Q: What surface does this minibinder cover? Its target is a DUF192 domain-containing protein from a Myxococcales bacterium.

Target sequence: MRSLILLSLLLATPCQPSISFEGKAQTHRIQVDVARTPKQREQGLMFVEDLSKDQGMWFVFNNEQMRQFWMKNTLIPLDIIFVNSKLKVINIVHRAQPKTLTPRRSKAPAQYVLELLGGQAKRRGLKAGTLLSTCGLASP

Starting binder: MDFEDLFEFLKYMLDSKDLKKQLKEYFKQFGLSDKKYKEVLKAVEDYKKGKMGAAALQKFLEKLFGDDLEAFMEKFVPYH

The two are predicted to dock like this:
Amino acid sequence: MRSLILLSLLLATPCQPSISFEGKAQTHRIQVDVARTPKQREQGLMFVEDLSKDQGMWFVFNNEQMRQFWMKNTLIPLDIIFVNSKLKVINIVHRAQPKTLTPRRSKAPAQYVLELLGGQAKRRGLKAGTLLSTCGLASP
Amino acid sequence: MDFEDLFEFLKYMLDSKDLKKQLKEYFKQFGLSDKKYKEVLKAVEDYKKGKMGAAALQKFLEKLFGDDLEAFMEKFVPYH
């Protein structure tokens, strides 16, 4: 009884919030901060000076809509990855230039956005049509 | 949603044919006339030139959009 309870607790331990996908030769995993509230989505990665190659931000919206993002007050280059409600990558804006106000748009309605350090999407083989998996993330 | 981002993006839009077209398309979606679209362009130009203050521009947009203002801002103003 006690051993089974302890084993069940170990098996139920949640992973850290992350996004994963199959790349060319390996599974890639990105640890994410989640922007779920309006305030969190408005803040995004503003004023962030460092982002590791294995870190990103996962934006969660209430619905699937055309989305646009800018680099206002954003100090590092980002890959901006638009994702539909089925966790499929729609399109990627690679290496969005810091501090630029040009809107970067989804090409179809997106429910999620993933932001990575600029260049990581290409290096990891992330592209339109890639299916993402989540761990440790609540649904919308 | 803050008005500072809205106003900065509206000023940026004045120099972009693509963004003006996008704004015009959103006006149609919100049931606003082409005349109202042109009035907004004029108001934003006056704001950029210092002829209209931020509070006056905010009040103008609140009157124009009414209850739809938050929905418009969510569609038009980019996220970070």

A: It covers mostly loops. The binder's tail runs along target Q68 to W70 and reaches R41, E42 and M46, while its first two helices meet target W70, K72 and the stretch from L101 to R105. Every structure and binding effect here is computed, not measured.

Q: With the starting design as the incumbent, what does D5R+H80N do?

A: Computed binding is about level, so the incumbent stays. In helix 1, binder D5 forms a salt bridge with target K72, whereas R5 pairs with target E42. At the binder's tip, N80 gives up H80's contacts with target E42, keeps M46 and W70, and adds hydrogen bonds to T74 and the backbones of R41 and K72. Gains and losses may cancel.

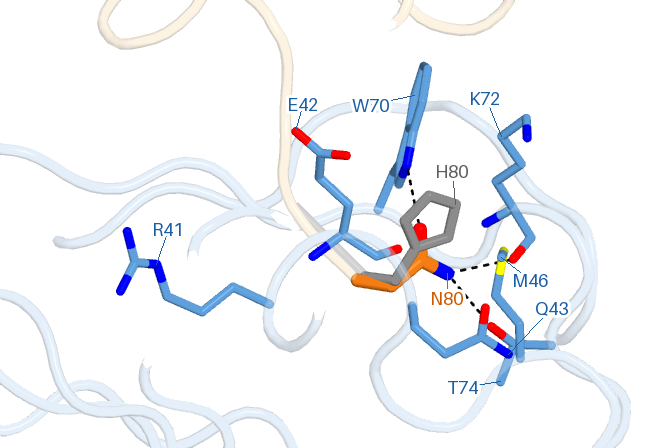
H80N beside target R41, M46, W70 and T74, with the old side chain gray, the new one orange and target residues blue. Throughout, dashed lines are the polar contacts of just the one model drawn; the text follows the consensus of the predictions, so the two can differ.

Q: What about Y12W+K17P?

A: Predicted binding is weaker, and neither mutation is kept. Binder W12 reaches target P103 but loses Y12's hydrogen bond to T102, and binder L19 leaves P103. Position 17 has no lasting target contact either way, though proline could disturb helix 2. Either mutation could be responsible.

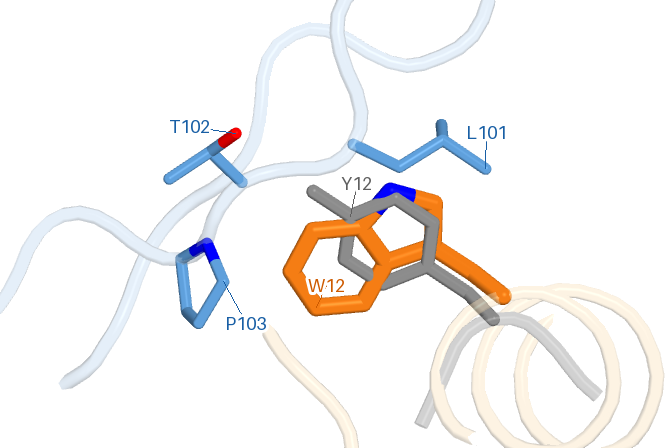
Y12W beside target L101, T102 and P103.

Q: How does L19F+Y79F fare?

A: Computed binding goes down sharply. Binder F19 loses L19's contact with target P103, which binder M13 now touches. F79 retains the tyrosine's backbone hydrogen bonds and its packing against target R41, F61 and F69. These modest changes don't explain so large a drop.

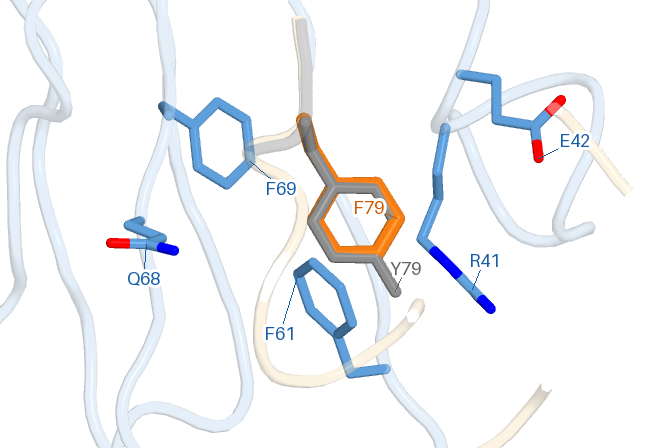
Y79F beside target R41, F61 and F69.

Q: And Q22Y+V77N?

A: This mutant is expected to reduce affinity greatly. In the incumbent, binder Q22 hydrogen-bonds from helix 2 to target Q68 and R105, and V77 grazes Q68. A bulky tyrosine might not reproduce those bonds, but the mutant cannot be placed reliably, so its contacts are unknown.

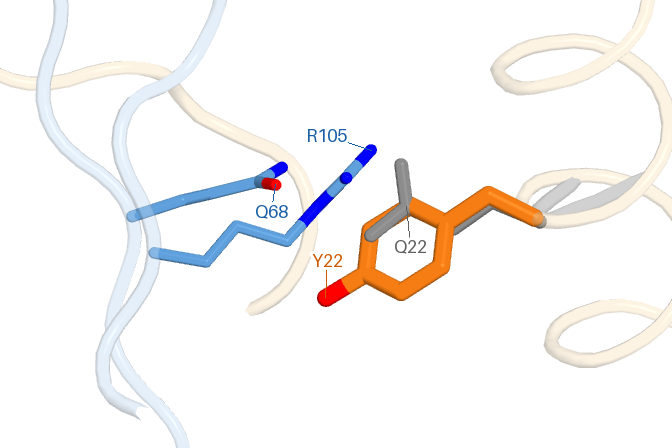
Q22Y, laid onto the earlier design's pose, beside target Q68 and R105.

Q: What happens with D5E+P78K?

A: Predicted binding is far weaker, with no dependable bound arrangement. D5E preserves the charge that pairs with target K72. P78K replaces a rigid ring nestled against target Q68, F69 and W70 with a flexible, charged chain. That looks the harsher change, although the two aren't separated.

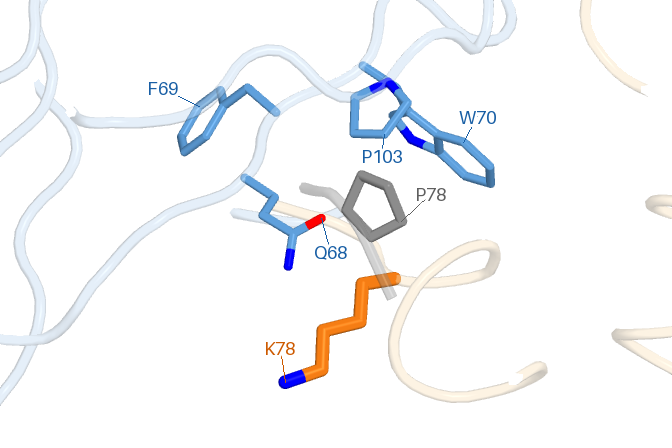
P78K beside target Q68, F69, W70 and P103.

Q: What does M1A+E8N+K75E give?

A: Computed binding falls a long way, and the binder's placement becomes uncertain. Binder M1 and K75 only brush the target in the incumbent, while E8 lies against target L101 and forms a salt bridge with K72. Neutral asparagine cannot make that bridge, which may be part of the cost.

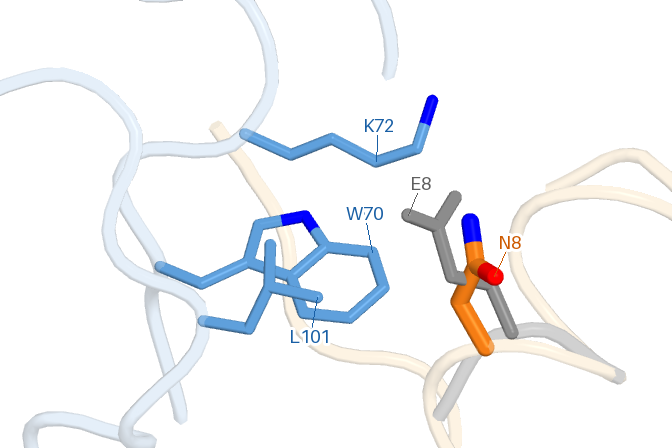
E8N beside target W70, K72 and L101.

Q: How about D2S+D5R+H80N?

A: Predicted binding is stronger, and this becomes the incumbent. Binder N80 again hydrogen-bonds to target R41, W70, K72 and T74. Binder R5 trades the K72 salt bridge for a hydrogen bond to target E42's backbone, and binder M1 settles against E42. Only D2S distinguishes this from the first mutant. Position 2 hardly meets E42 either way, so the benefit may come from removing a negative charge near that glutamate.

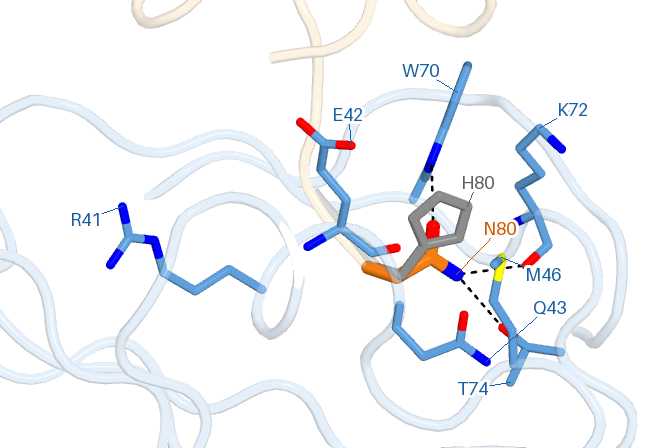
H80N beside target R41, W70, K72 and T74.

Q: From there, what does S2H+N80F do?

A: It is expected to reduce affinity sharply, and no trustworthy complex emerges. Binder S2 only skims target E42, but N80 is closely engaged. Phenylalanine cannot make its side-chain hydrogen bonds and may be too large for the space by target M46 and W70.

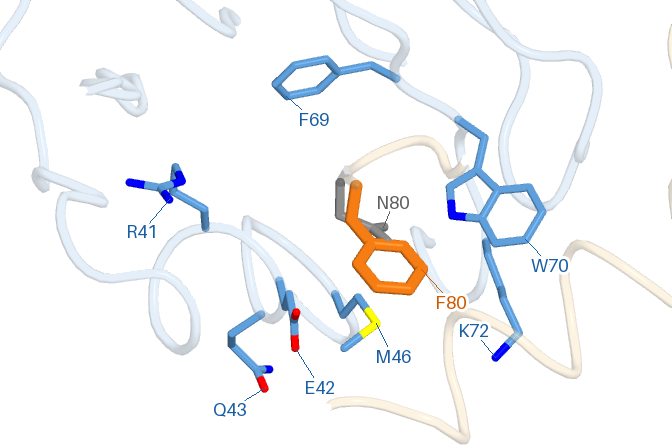
N80F beside target R41, M46, W70 and K72.

Q: And Y12I+N80W?

A: Computed binding goes far down, again without a reliable placement. Isoleucine lacks the hydroxyl of binder Y12, which hydrogen-bonds to target T102, and tryptophan is much bulkier than N80. Crowding at the tip would fit both this mutant and the previous one, though each carries another mutation.

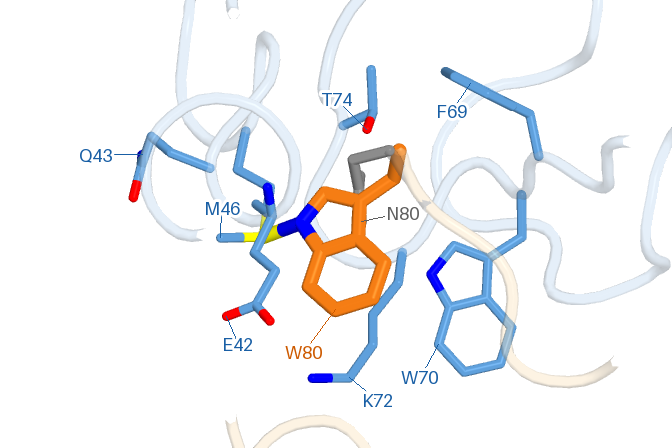
N80W beside target M46, W70, K72 and T74.

Q: What comes of E8T+Y26E?

A: Computed binding goes up, and both mutations carry forward. Binder T8 loses E8's salt bridge but rests against target W70 and K72, while binder E4 takes over the pairing with K72. In helix 2, Y26 only grazes target Q68, whereas E26 forms a salt bridge with R105. Either the packing or the new charge pair could account for the gain.

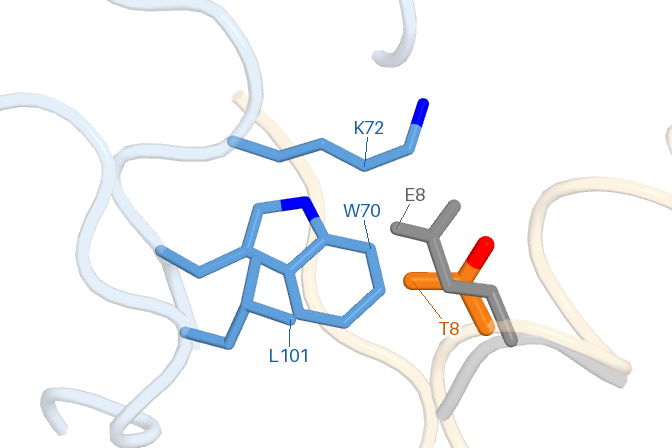
E8T beside target W70, K72 and L101.

Q: What about R5D+T8E+N80H?

A: Predicted binding is weaker with these starting residues restored, so the incumbent stands. Binder D5 and E8 both pair with target K72, while binder E4 loses that bridge and position 5 loses its bridge to target E42. H80 lacks N80's hydrogen bonds to target R41, K72 and T74. Crowding acids around K72 apparently doesn't compensate.

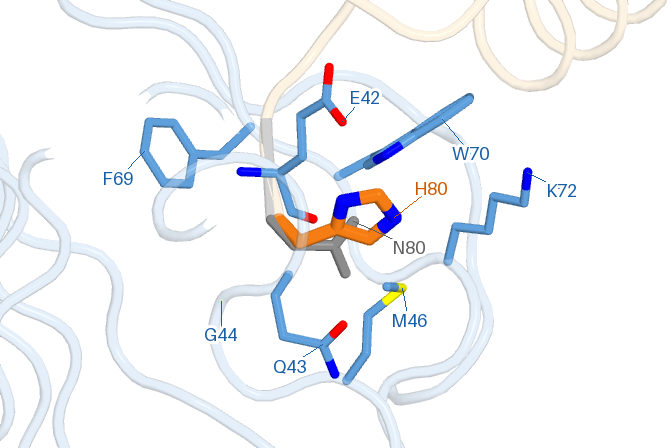
N80H beside target E42, M46, W70 and K72.

Q: How does Y12W+L23Y do?

A: The pair is expected to enhance affinity, making it the incumbent. Binder W12 gives up the hydrogen bond to target T102 but spreads its larger ring across L101, T102 and P103. Y23 hydrogen-bonds to target R105, where L23 has no lasting contact. Since Y12W also appears in a losing mutant with K17P, its partner mutation or the surrounding sequence seems to matter.

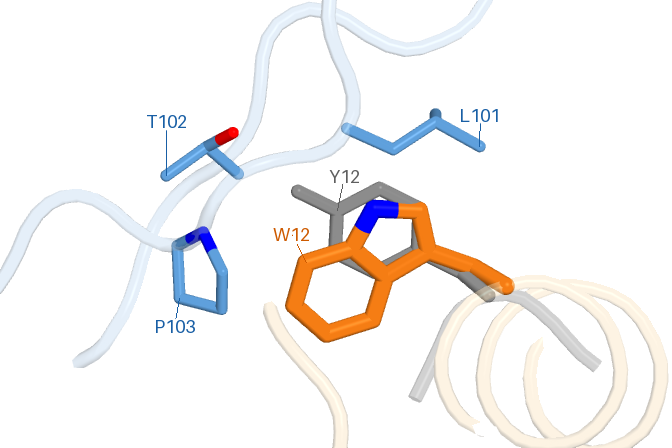
Y12W beside target L101, T102 and P103.

Q: What is the effect of P78R+Y79D?

A: Computed binding drops steeply, and the mutant's position on the target is unresolved. In the incumbent, binder P78 sits against target Q68, F69, W70 and P103, and Y79 against P38, R41, E42, F61 and F69. Replacing both rings with charged side chains probably strips the packing from this partly aromatic surface.

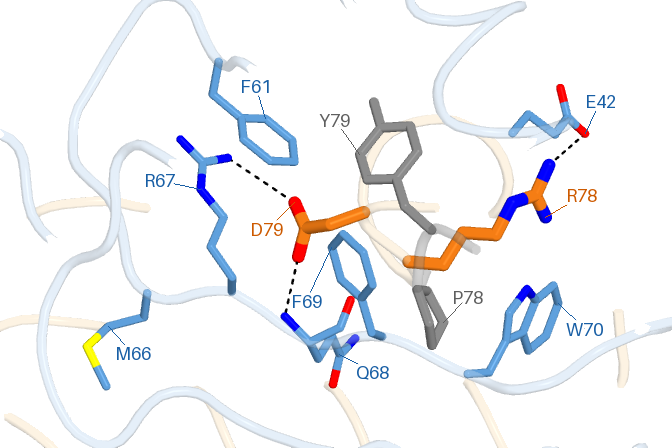
P78R+Y79D beside target F61, Q68, F69 and W70.

Q: And E74H+N80G?

A: Predicted binding is weaker. In helix 5, binder E74's salt bridge with target R67 gives way to a hydrogen bond from H74 to target Q65. G80 keeps the backbone bond to target R41 but, lacking a side chain, loses M46, W70, K72 and T74. Both losses plausibly contribute.

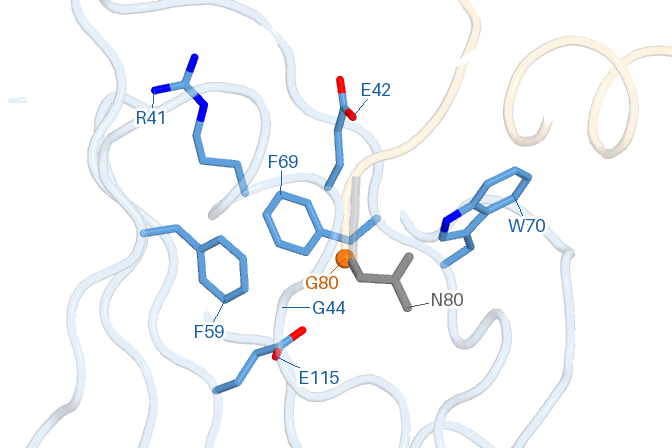
N80G beside target R41, E42, F69 and W70.

Q: What does Y79L+N80T do?

A: Computed binding goes down. Binder L79 preserves the backbone bonds to target Q68 and W70 and most of the packing, but no longer reaches P38. T80 holds target M46 and W70 while losing the bonds to R41, K72 and T74, suggesting that a small polar side chain isn't enough there.

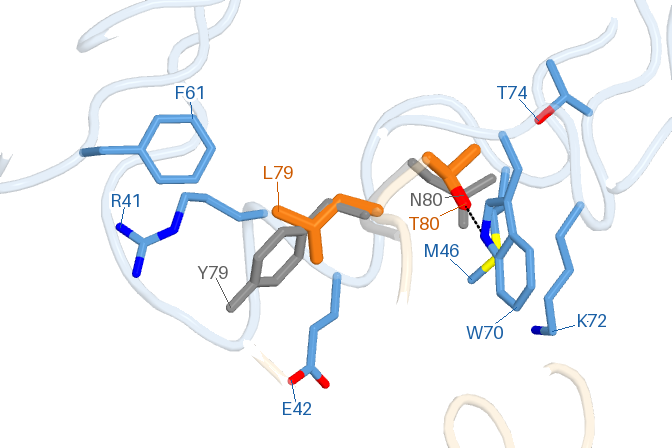
Y79L+N80T beside target R41, M46, F61 and W70.

Q: How about F9Y+Y79W?

A: Predicted binding is much weaker. Binder Y9 still lies against target W70, and W79 touches the same residues as Y79. Elsewhere, binder T8, Y23 and E74 lose their respective contacts with target L101, R105 and R67. The larger side chains may shift the binder, but their own contacts don't explain the drop.

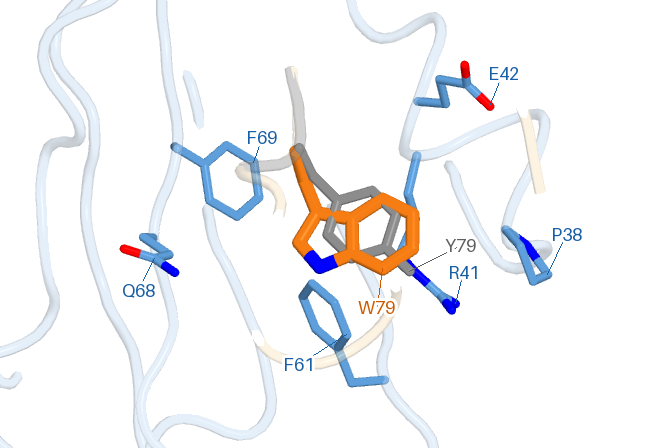
Y79W beside target P38, R41, F61 and F69.

Q: What happens with R5L+N80S?

A: This is expected to reduce affinity. Binder L5 touches target W70 and K72 as well as E42, which R5 already meets, but it has no charge to complement that glutamate. S80, like threonine, keeps target M46 and W70 and loses R41, K72 and T74, perhaps because it lacks the amide's reach.

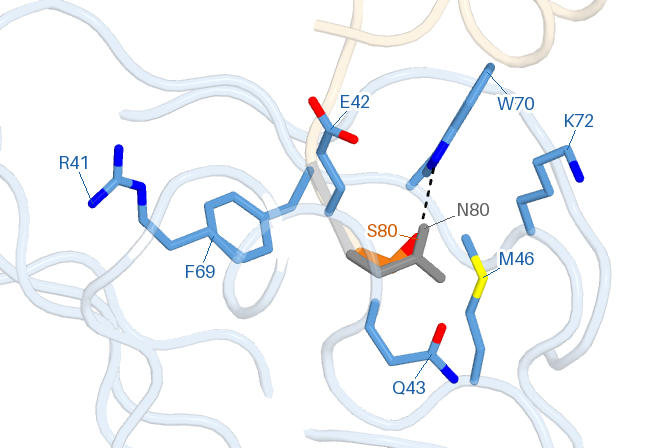
N80S beside target R41, M46, W70 and K72.

Q: And W12Y+E26I+N80H?

A: Computed binding goes down a great deal. Binder Y12 regains its bond to target T102 but leaves P103. Neither E26 nor I26 holds a steady contact in this background. H80 keeps the backbone bond to target R41 but loses the hydrogen bonds to W70, K72 and T74, and binder Y23 lets go of R105. No single mutation can be blamed.

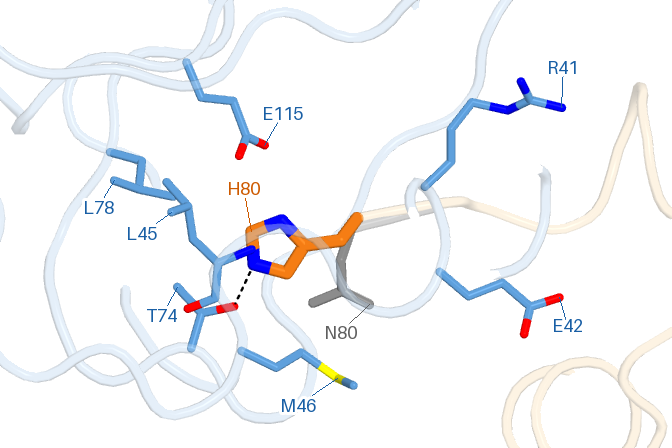
N80H beside target R41, E42, M46 and T74.

Q: Which design is best overall?

A: The incumbent established by Y12W+L23Y is best. It carries D2S+D5R+E8T+Y12W+L23Y+Y26E+H80N, its predicted binding is far stronger than the starting design's, and its interface is modelled with confidence.

Final binder: MSFERLFTFLKWMLDSKDLKKQYKEEFKQFGLSDKKYKEVLKAVEDYKKGKMGAAALQKFLEKLFGDDLEAFMEKFVPYN

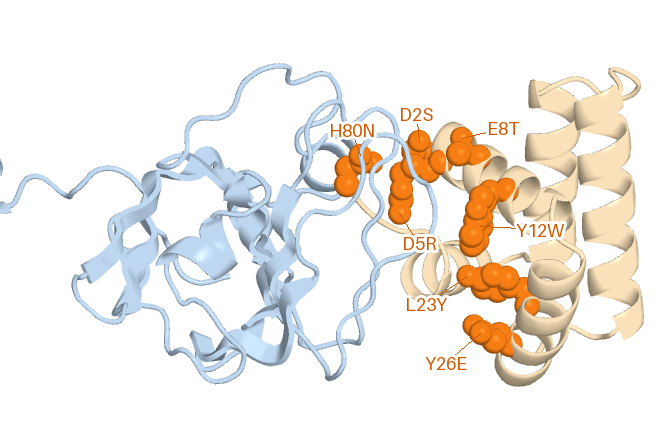
The whole final complex, with the target pale blue, the binder pale orange and side chains that differ from the start as orange spheres.

Q: So what does this target want from a binder?

A: The predictions favor a tail of P78, Y79 and N80. Proline fits against target F69 and W70, tyrosine covers F61 and F69 while its backbone pairs with Q68 and W70, and asparagine offers a compact amide near W70 and T74.

On helix 1, they favor a neutral residue at 2 and arginine at 5 near target E42, an acid at 4 for K72, threonine at 8 and phenylalanine at 9 against W70, and a broad aromatic at 12 over L101 to P103. Binder Y23 and E74 supply polar partners for target R105 and R67.

They disfavor charges at binder 78 and 79, swapping Y79 for other hydrophobic residues, and either large aromatics or very short side chains at 80. Because those mutations all come in combinations, these cautions are inferences about each position.